# Side chains at the edge of a caspase sheet

The target was a caspase family p20 domain-containing protein from Pseudocrenilabrinae. Its binding site poses a mixed chemical problem: a strand offers backbone groups that need hydrogen-bond partners, while the helices beside it present nonpolar surfaces edged with charges. A binder must shed water from this surface without stranding polar groups.

Target sequence: MLPTEKELDRLRKEFVSRVSQKNLKQLLEALVTDGILNVTEESISKRVALLITNKTFDGYSTRHGAEKDEYEMHCMLADLGYDVVKCRNLTVKEIEEALQKFSKHPHLVHTDSVFVVIMSHGSLQGVCGTDCKPFEIENIYKSLNTQNCPALHNKPKVIIIQACRGGDFHSFIPEICLSFNATGHAALRGI

Starting 64-residue minibinder: MLDAEKVAELAIKYLDITEFFEESLTVDDDGNKFVTYKFRTKNGNKIKVKISGEDLFLIFEFLD

A model of the two together, with the target as the first chain:
Amino acid sequence: MLPTEKELDRLRKEFVSRVSQKNLKQLLEALVTDGILNVTEESISKRVALLITNKTFDGYSTRHGAEKDEYEMHCMLADLGYDVVKCRNLTVKEIEEALQKFSKHPHLVHTDSVFVVIMSHGSLQGVCGTDCKPFEIENIYKSLNTQNCPALHNKPKVIIIQACRGGDFHSFIPEICLSFNATGHAALRGI
Amino acid sequence: MLDAEKVAELAIKYLDITEFFEESLTVDDDGNKFVTYKFRTKNGNKIKVKISGEDLFLIFEFLD
Repeated sequence: MLPTEKELDRLRKEFVSRVSQKNLKQLLEALVTDGILNVTEESISKRVALLITNKTFDGYSTRHGAEKDEYEMHCMLADLGYDVVKCRNLTVKEIEEALQKFSKHPHLVHTDSVFVVIMSHGSLQGVCGTDCKPFEIENIYKSLNTQNCPALHNKPKVIIIQACRGGDFHSFIPEICLSFNATGHAALRGI
Repeated sequence: MLDAEKVAELAIKYLDITEFFEESLTVDDDGNKFVTYKFRTKNGNKIKVKISGEDLFLIFEFLD
């Protein structure tokens, strides 16, 4: 039974809202292969990742499909060799606490890299907690930088943010994304 | 230092990037320098990639 044009369009829209998991996995494999130095059997065995998945919000729509997204991301990280610490439905304060706890994970001194993944509703500067408060992406890298997490010094820190616009009908499209004729010059950023 | 051009090349190869919008240099409150790429995929996805070679951060923001 062939799908209708409406069903094909729905499938295209679902695929557009998420990057292909196979393509993302291939990218991450290439980055790990090309980007990590001093890989050993011990450093591979000590790989850890943090995965935060927010589904249910106090004021925003439920992110239907969040469990499938969590499962697929978990499988991808595990296939890359990471032991995954999973958290669900965190407020902004709880996201901060999870990052602080992760930054003290005993494997970090031994590993060669980390992943931190947050999947939630989007905000202007990053993502939202389940309390619908904004969480700035800068706070993630401050938690993991050399000053605050010396165990990760000289080790790649990969941060993946999936920011979904919920049913409150607000646009998070940055004005910069509307400048499609940009050539990549820094002067264009100065507009 | 993490090679921002290599990261961008790999992202273009694997994520079906059709447009490169902007490259910018930003500095956070602690003085860390980030190179930022903004991409659009064939399917219309918007991706922001931020790279810091000093602290070896690679940040992918997948936007609707």

All structures and outcomes here came from computational prediction, and no affinity was measured. Each variant was compared with the parent, meaning the best design up to that point.

## Strand 5 and the loop before it

In the starting model, binder strand 5 paired with the target backbone from K157 to A163. Within that strand, F62Y sent computed binding sharply down. Binder F62 had rested against target V19, L24 and I160. Tyrosine lost this packing and the backbone hydrogen bond to target A163, keeping the one to I161 as the pose shifted. The added hydroxyl was probably hard to accommodate among these nonpolar side chains.

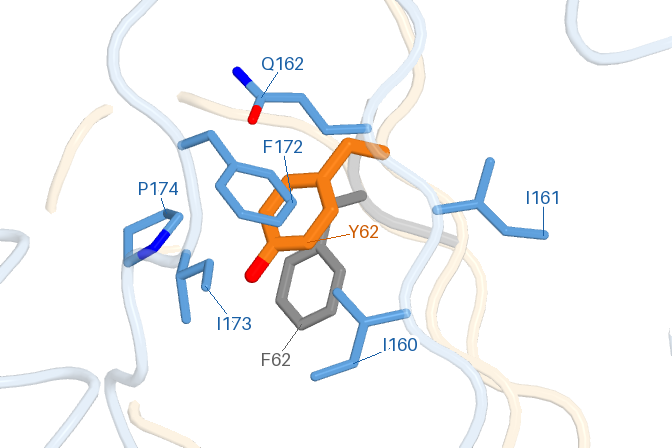
F62Y near target I160, I161 and F172, with the old binder laid onto the new pose; in close-ups the old side chain is gray, the new one orange and target residues blue. In every panel, a dashed line is a polar contact in that particular model; the text follows the consensus of the predictions, so the two can differ.

The binder mutation F60R also brought a steep fall in computed binding. The phenylalanine had contacted target L27, L31, V158 and I160, with its backbone bonded to I159 and I161. No reliable pose emerged with arginine, plausibly because this hydrocarbon patch could not compensate for burying a charge.

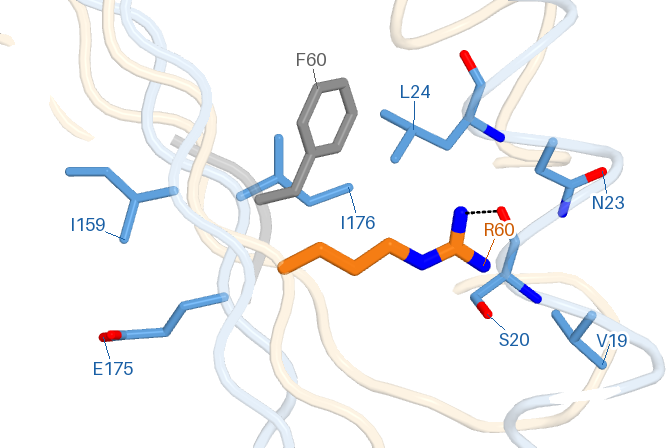
F60R with target V19, N23, L24 and I159.

With D55Y, in the preceding binder loop, computed binding went far down. Aspartate had hydrogen-bonded to target T146, whereas tyrosine only lay against it, although a backbone hydrogen bond to target K157 survived. The binder moved, and its L15 and F60 lost contact with target L27. A small hydrogen-bond acceptor seemed to suit this spot better than a large ring.

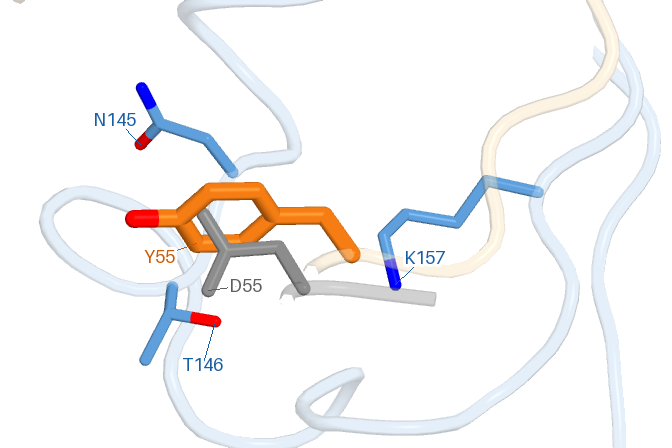
D55Y beside target N145, T146 and K157.

## Helix 1 and strand 4

Y14S, in binder helix 1, left computed binding about level, and the parent was retained. The tyrosine had covered target Q26, L27 and A30. Serine gave up these contacts but touched target N23 and kept the hydrogen bond to its backbone partner there. In the shifted pose, binder K6 and D30 formed salt bridges with target D34 and K142, respectively, which may have offset the loss.

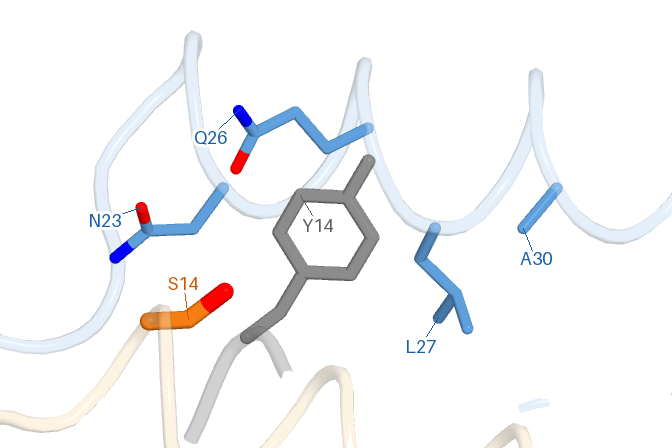
Y14S facing target N23, Q26, L27 and A30.

K50R, in binder strand 4, sent computed binding up, and this variant became the parent. Lysine had made no persistent target contact, and arginine only grazed target I137. As the pose adjusted, binder D30 replaced D29 in the salt bridge to target K142. The benefit may have been indirect, since the arginine's own contact explained little.

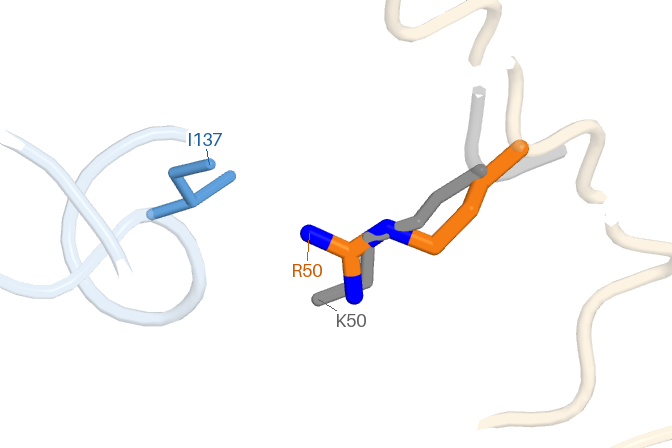
K50R near target I137.

## The two ends and middle of strand 5

On the new parent, L56I lowered computed binding greatly. Binder L56 had lain along target N154, K155 and P156. Isoleucine kept only P156 and the backbone pairing with K157, and the binder repositioned, losing hydrogen bonds to target N23 and Y141. Because the two side chains are isomers, branching next to the backbone was a likelier cause than size.

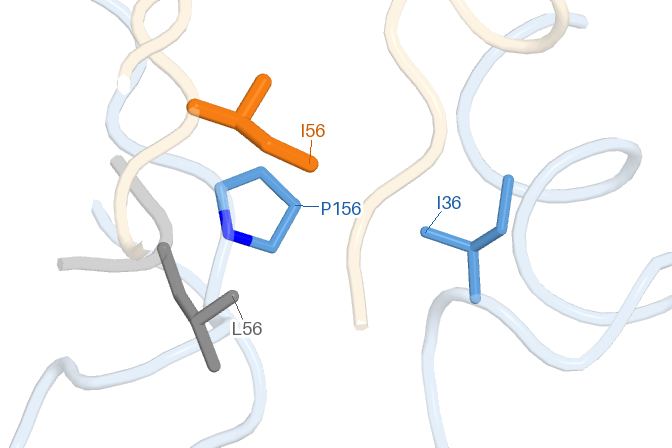
L56I with target I36 and P156, the old binder laid onto the new pose.

Near the binder's C terminus, L63H produced a large drop in computed binding. Leucine had only brushed target S17 and A163, and histidine was similarly loose against F15 and A163. These contacts did not explain the drop, but the accompanying movement separated binder D28 from target Y141 and binder D30 from target K142.

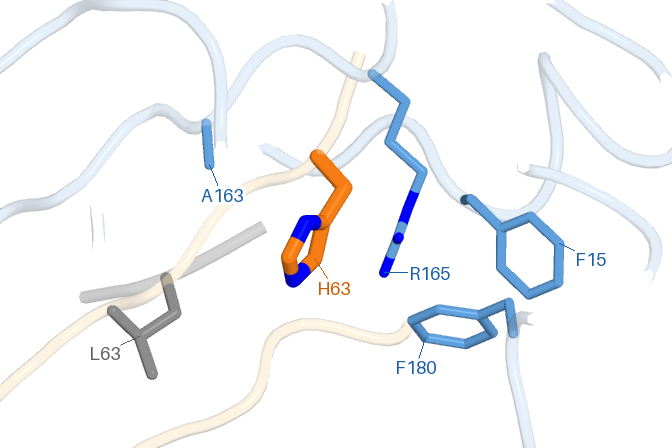
L63H near target F15, A163 and R165, the old binder laid onto the new pose.

F62Y was then tested on the parent carrying K50R, and computed binding again went far down. The tyrosine touched target R18 instead of V19, L24 and I160, and the backbone bond to A163 was lost. As before, binder L58 and F60 left target L31, suggesting that a misfit here disturbed packing along the strand.

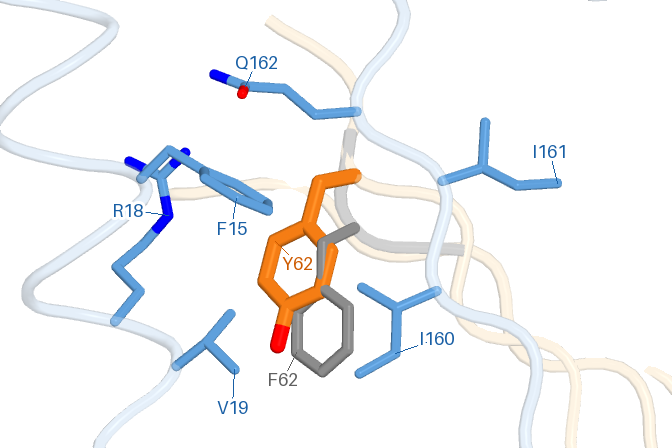
F62Y among target R18, V19 and I160, the old binder laid onto the new pose.

After F57I, computed binding went up, and the mutation joined K50R in the parent. Binder F57 had contacted target Y141, L144, N145, K157 and I159. Isoleucine retained Y141, N145 and K157, with no notable change of pose. Its compact shape or its preference for β-strands may have helped, as the narrower set of contacts did not itself explain the gain.

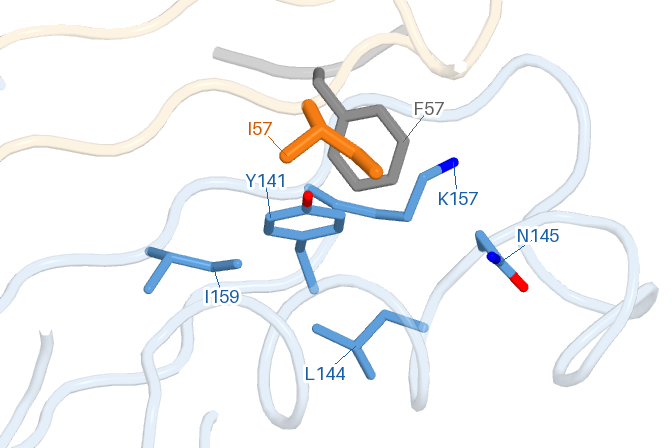
F57I against target Y141, L144, N145, K157 and I159.

## The nonpolar core and its margins

K46I, in binder strand 4, took computed binding steeply down. The lysine had lain against target F172, but isoleucine found no lasting partner and the pose changed. Lysine's long, flexible chain may have reached a ring that the shorter, branched residue could not.

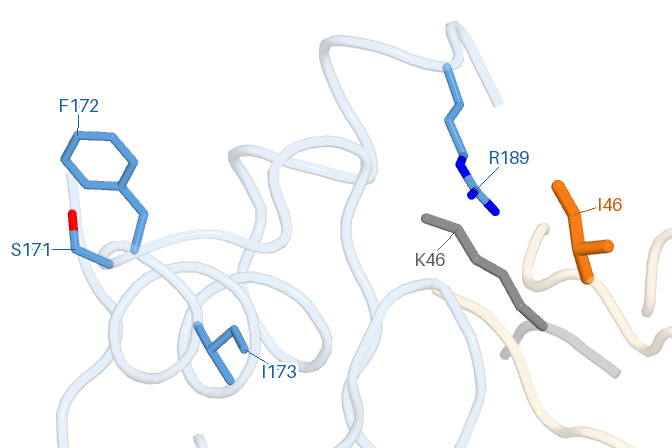
K46I near target S171, F172 and I173.

Back in strand 5, F60Q caused a large decline in computed binding. Binder F60 had packed against target L27, L31 and V158, whereas glutamine touched I161 in a displaced pose and lost the backbone pairing with I159 and I161. Together with the arginine result, this suggested that the patch disfavored polar groups, whether charged or neutral.

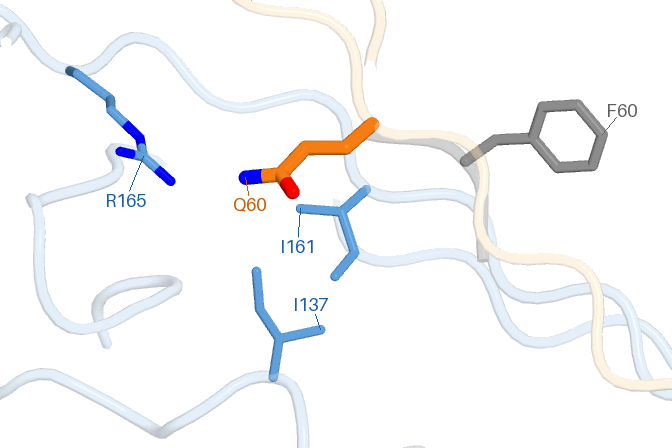
F60Q with target I137, I161 and R165, the old binder laid onto the new pose.

Computed binding with I59Y fell far below the parent's. Binder I59 and its replacement contacted the same target residues, I137, Y141 and I159. However, the binder shifted, and its D28 lost the hydrogen bond to target Y141. The larger ring may have crowded this surface, though the contacts alone did not show that.

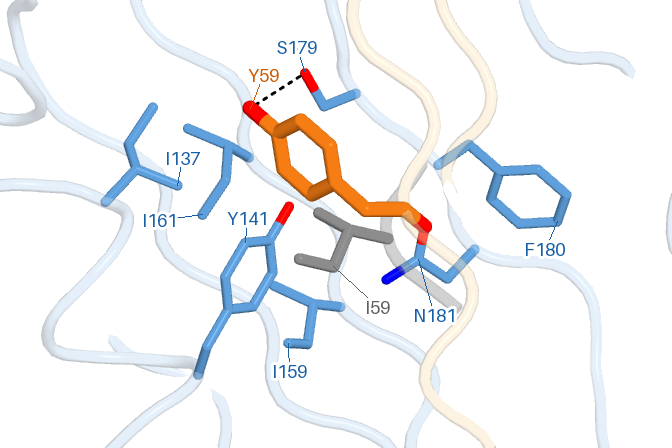
I59Y against target I137, Y141 and I159.

The helix mutation Y14V drove computed binding sharply down. Valine touched target N23 and Q26 but lost the tyrosine's contacts with L27 and A30, while binder D16 lost its hydrogen bond to target N23. Since serine had been tolerated on an earlier parent, removing the ring was an incomplete explanation. Valine's branched shape, often unfavorable in helices, may have contributed.

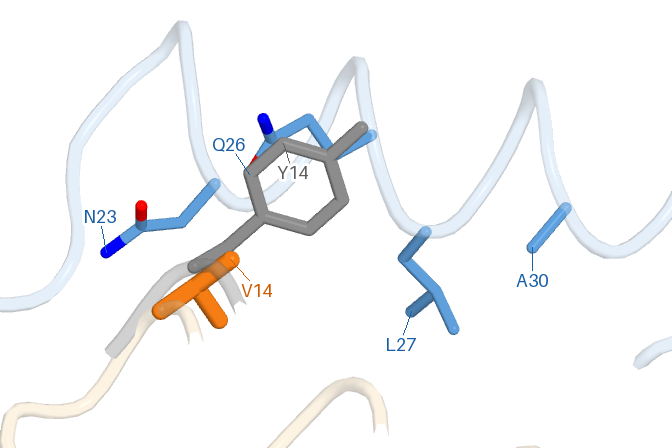
Y14V facing target N23, Q26, L27 and A30.

At the binder's terminal residue, D64N sent computed binding far down. Aspartate had loosely approached target A163, C164 and R165, and asparagine skimmed L11, A163 and C164. In the altered pose, binder L15 left target L27 and binder F60 left target L31. A weaker attraction to target R165 was a possible cause, although no salt bridge had been modelled there.

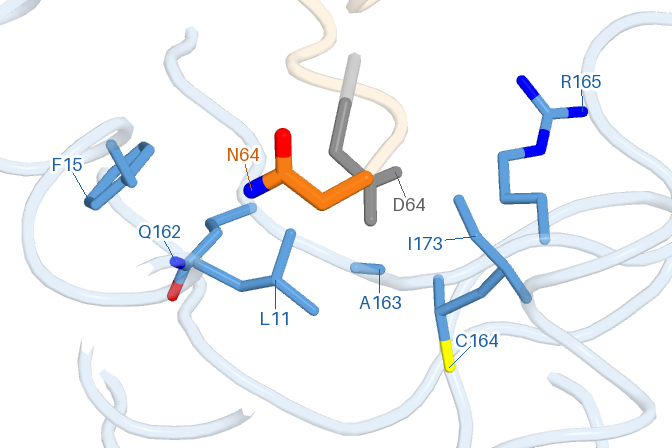
D64N near target L11, A163, C164 and R165.

## Contacts with the target helix and the 154–156 loop

With F60L, computed binding went down, though less than with arginine or glutamine at this binder position. Leucine preserved the backbone pairing with target I159 and I161, but touched I160 in place of L27, L31 and V158. A nonpolar side chain apparently sufficed to hold the strand, while reaching the target helix seemed to require the larger ring.

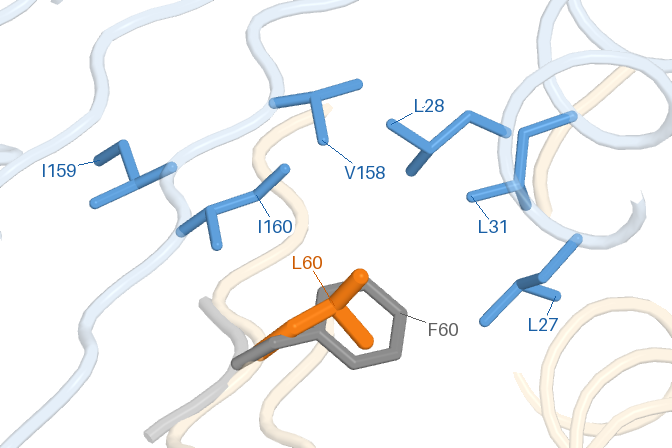
F60L among target L27, L31, V158 and I160.

L56D made little difference to computed binding and was not carried forward. Aspartate kept the contact with target N154 and the backbone pairing with K157, but lost K155 and P156. The pose shifted, and binder L2 took up packing against target P156. Position 56 therefore seemed not to require hydrophobicity, and the contrast with isoleucine again pointed to shape, since aspartate, like leucine, branches farther from the backbone.

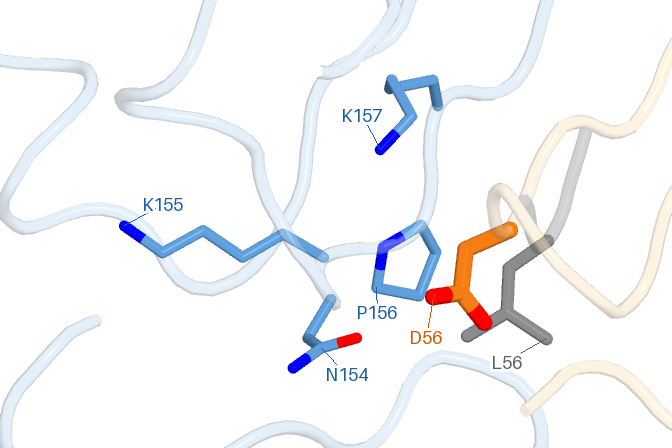
L56D alongside target N154, K155, P156 and K157.

Shortening a binder loop residue by L15V reduced computed binding greatly. Leucine had reached target L27, whereas valine made no sustained contact. The binder also moved, its L10 leaving target A30 and its Y14 and D16 losing hydrogen bonds to target N23. Leucine's reach probably helped seat this segment against the target helix.

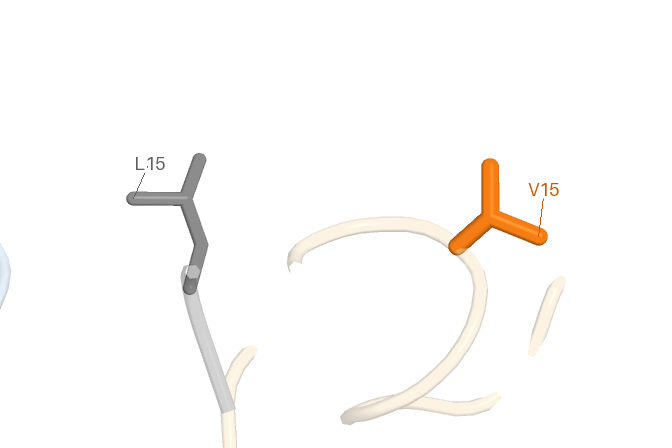
L15V, with the old binder laid onto the new pose and no target residue close enough to be drawn.

## What the site favors

The best design combined K50R and F57I. Its computed binding was far above that of the starting design, and its interface was predicted with confidence.

Final sequence: MLDAEKVAELAIKYLDITEFFEESLTVDDDGNKFVTYKFRTKNGNKIKVRISGEDLILIFEFLD

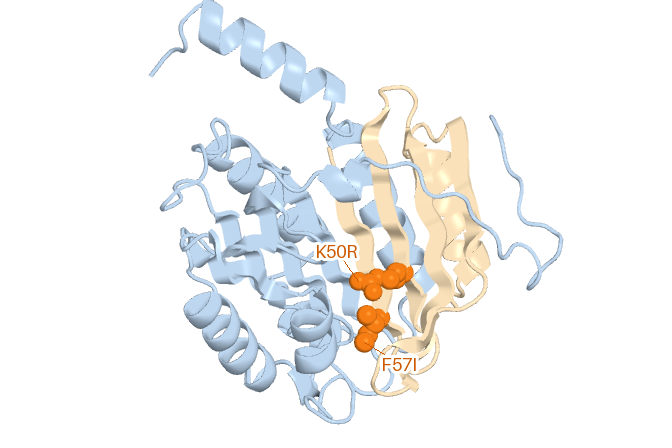
The whole final complex, with the target in pale blue, the binder in pale orange and side chains that differ from the start as orange spheres.

The predictions favored a binder strand paired with target K157 through A163 and anchored by phenylalanines at binder positions 60 and 62. These covered target L27, L31 and V158, and target V19, L24 and I160, respectively. Toward target Y141, isoleucine was preferred to the aromatic alternatives at binder positions 57 and 59.

Around this core, the models favored binder L15 reaching target L27, a long lysine at 46 against target F172, and aspartate at 55 bonding to target T146. They also preferred R50, L63 and D64 in the binder, for less clear reasons. Binder position 14 tolerated tyrosine or serine, and position 56 leucine or aspartate. The changes to avoid, by these predictions, were polar or smaller side chains at 60, an added hydroxyl at 62, bulky rings at 55 or 59, and the β-branched residues tried at 14, 15, 46 and 56.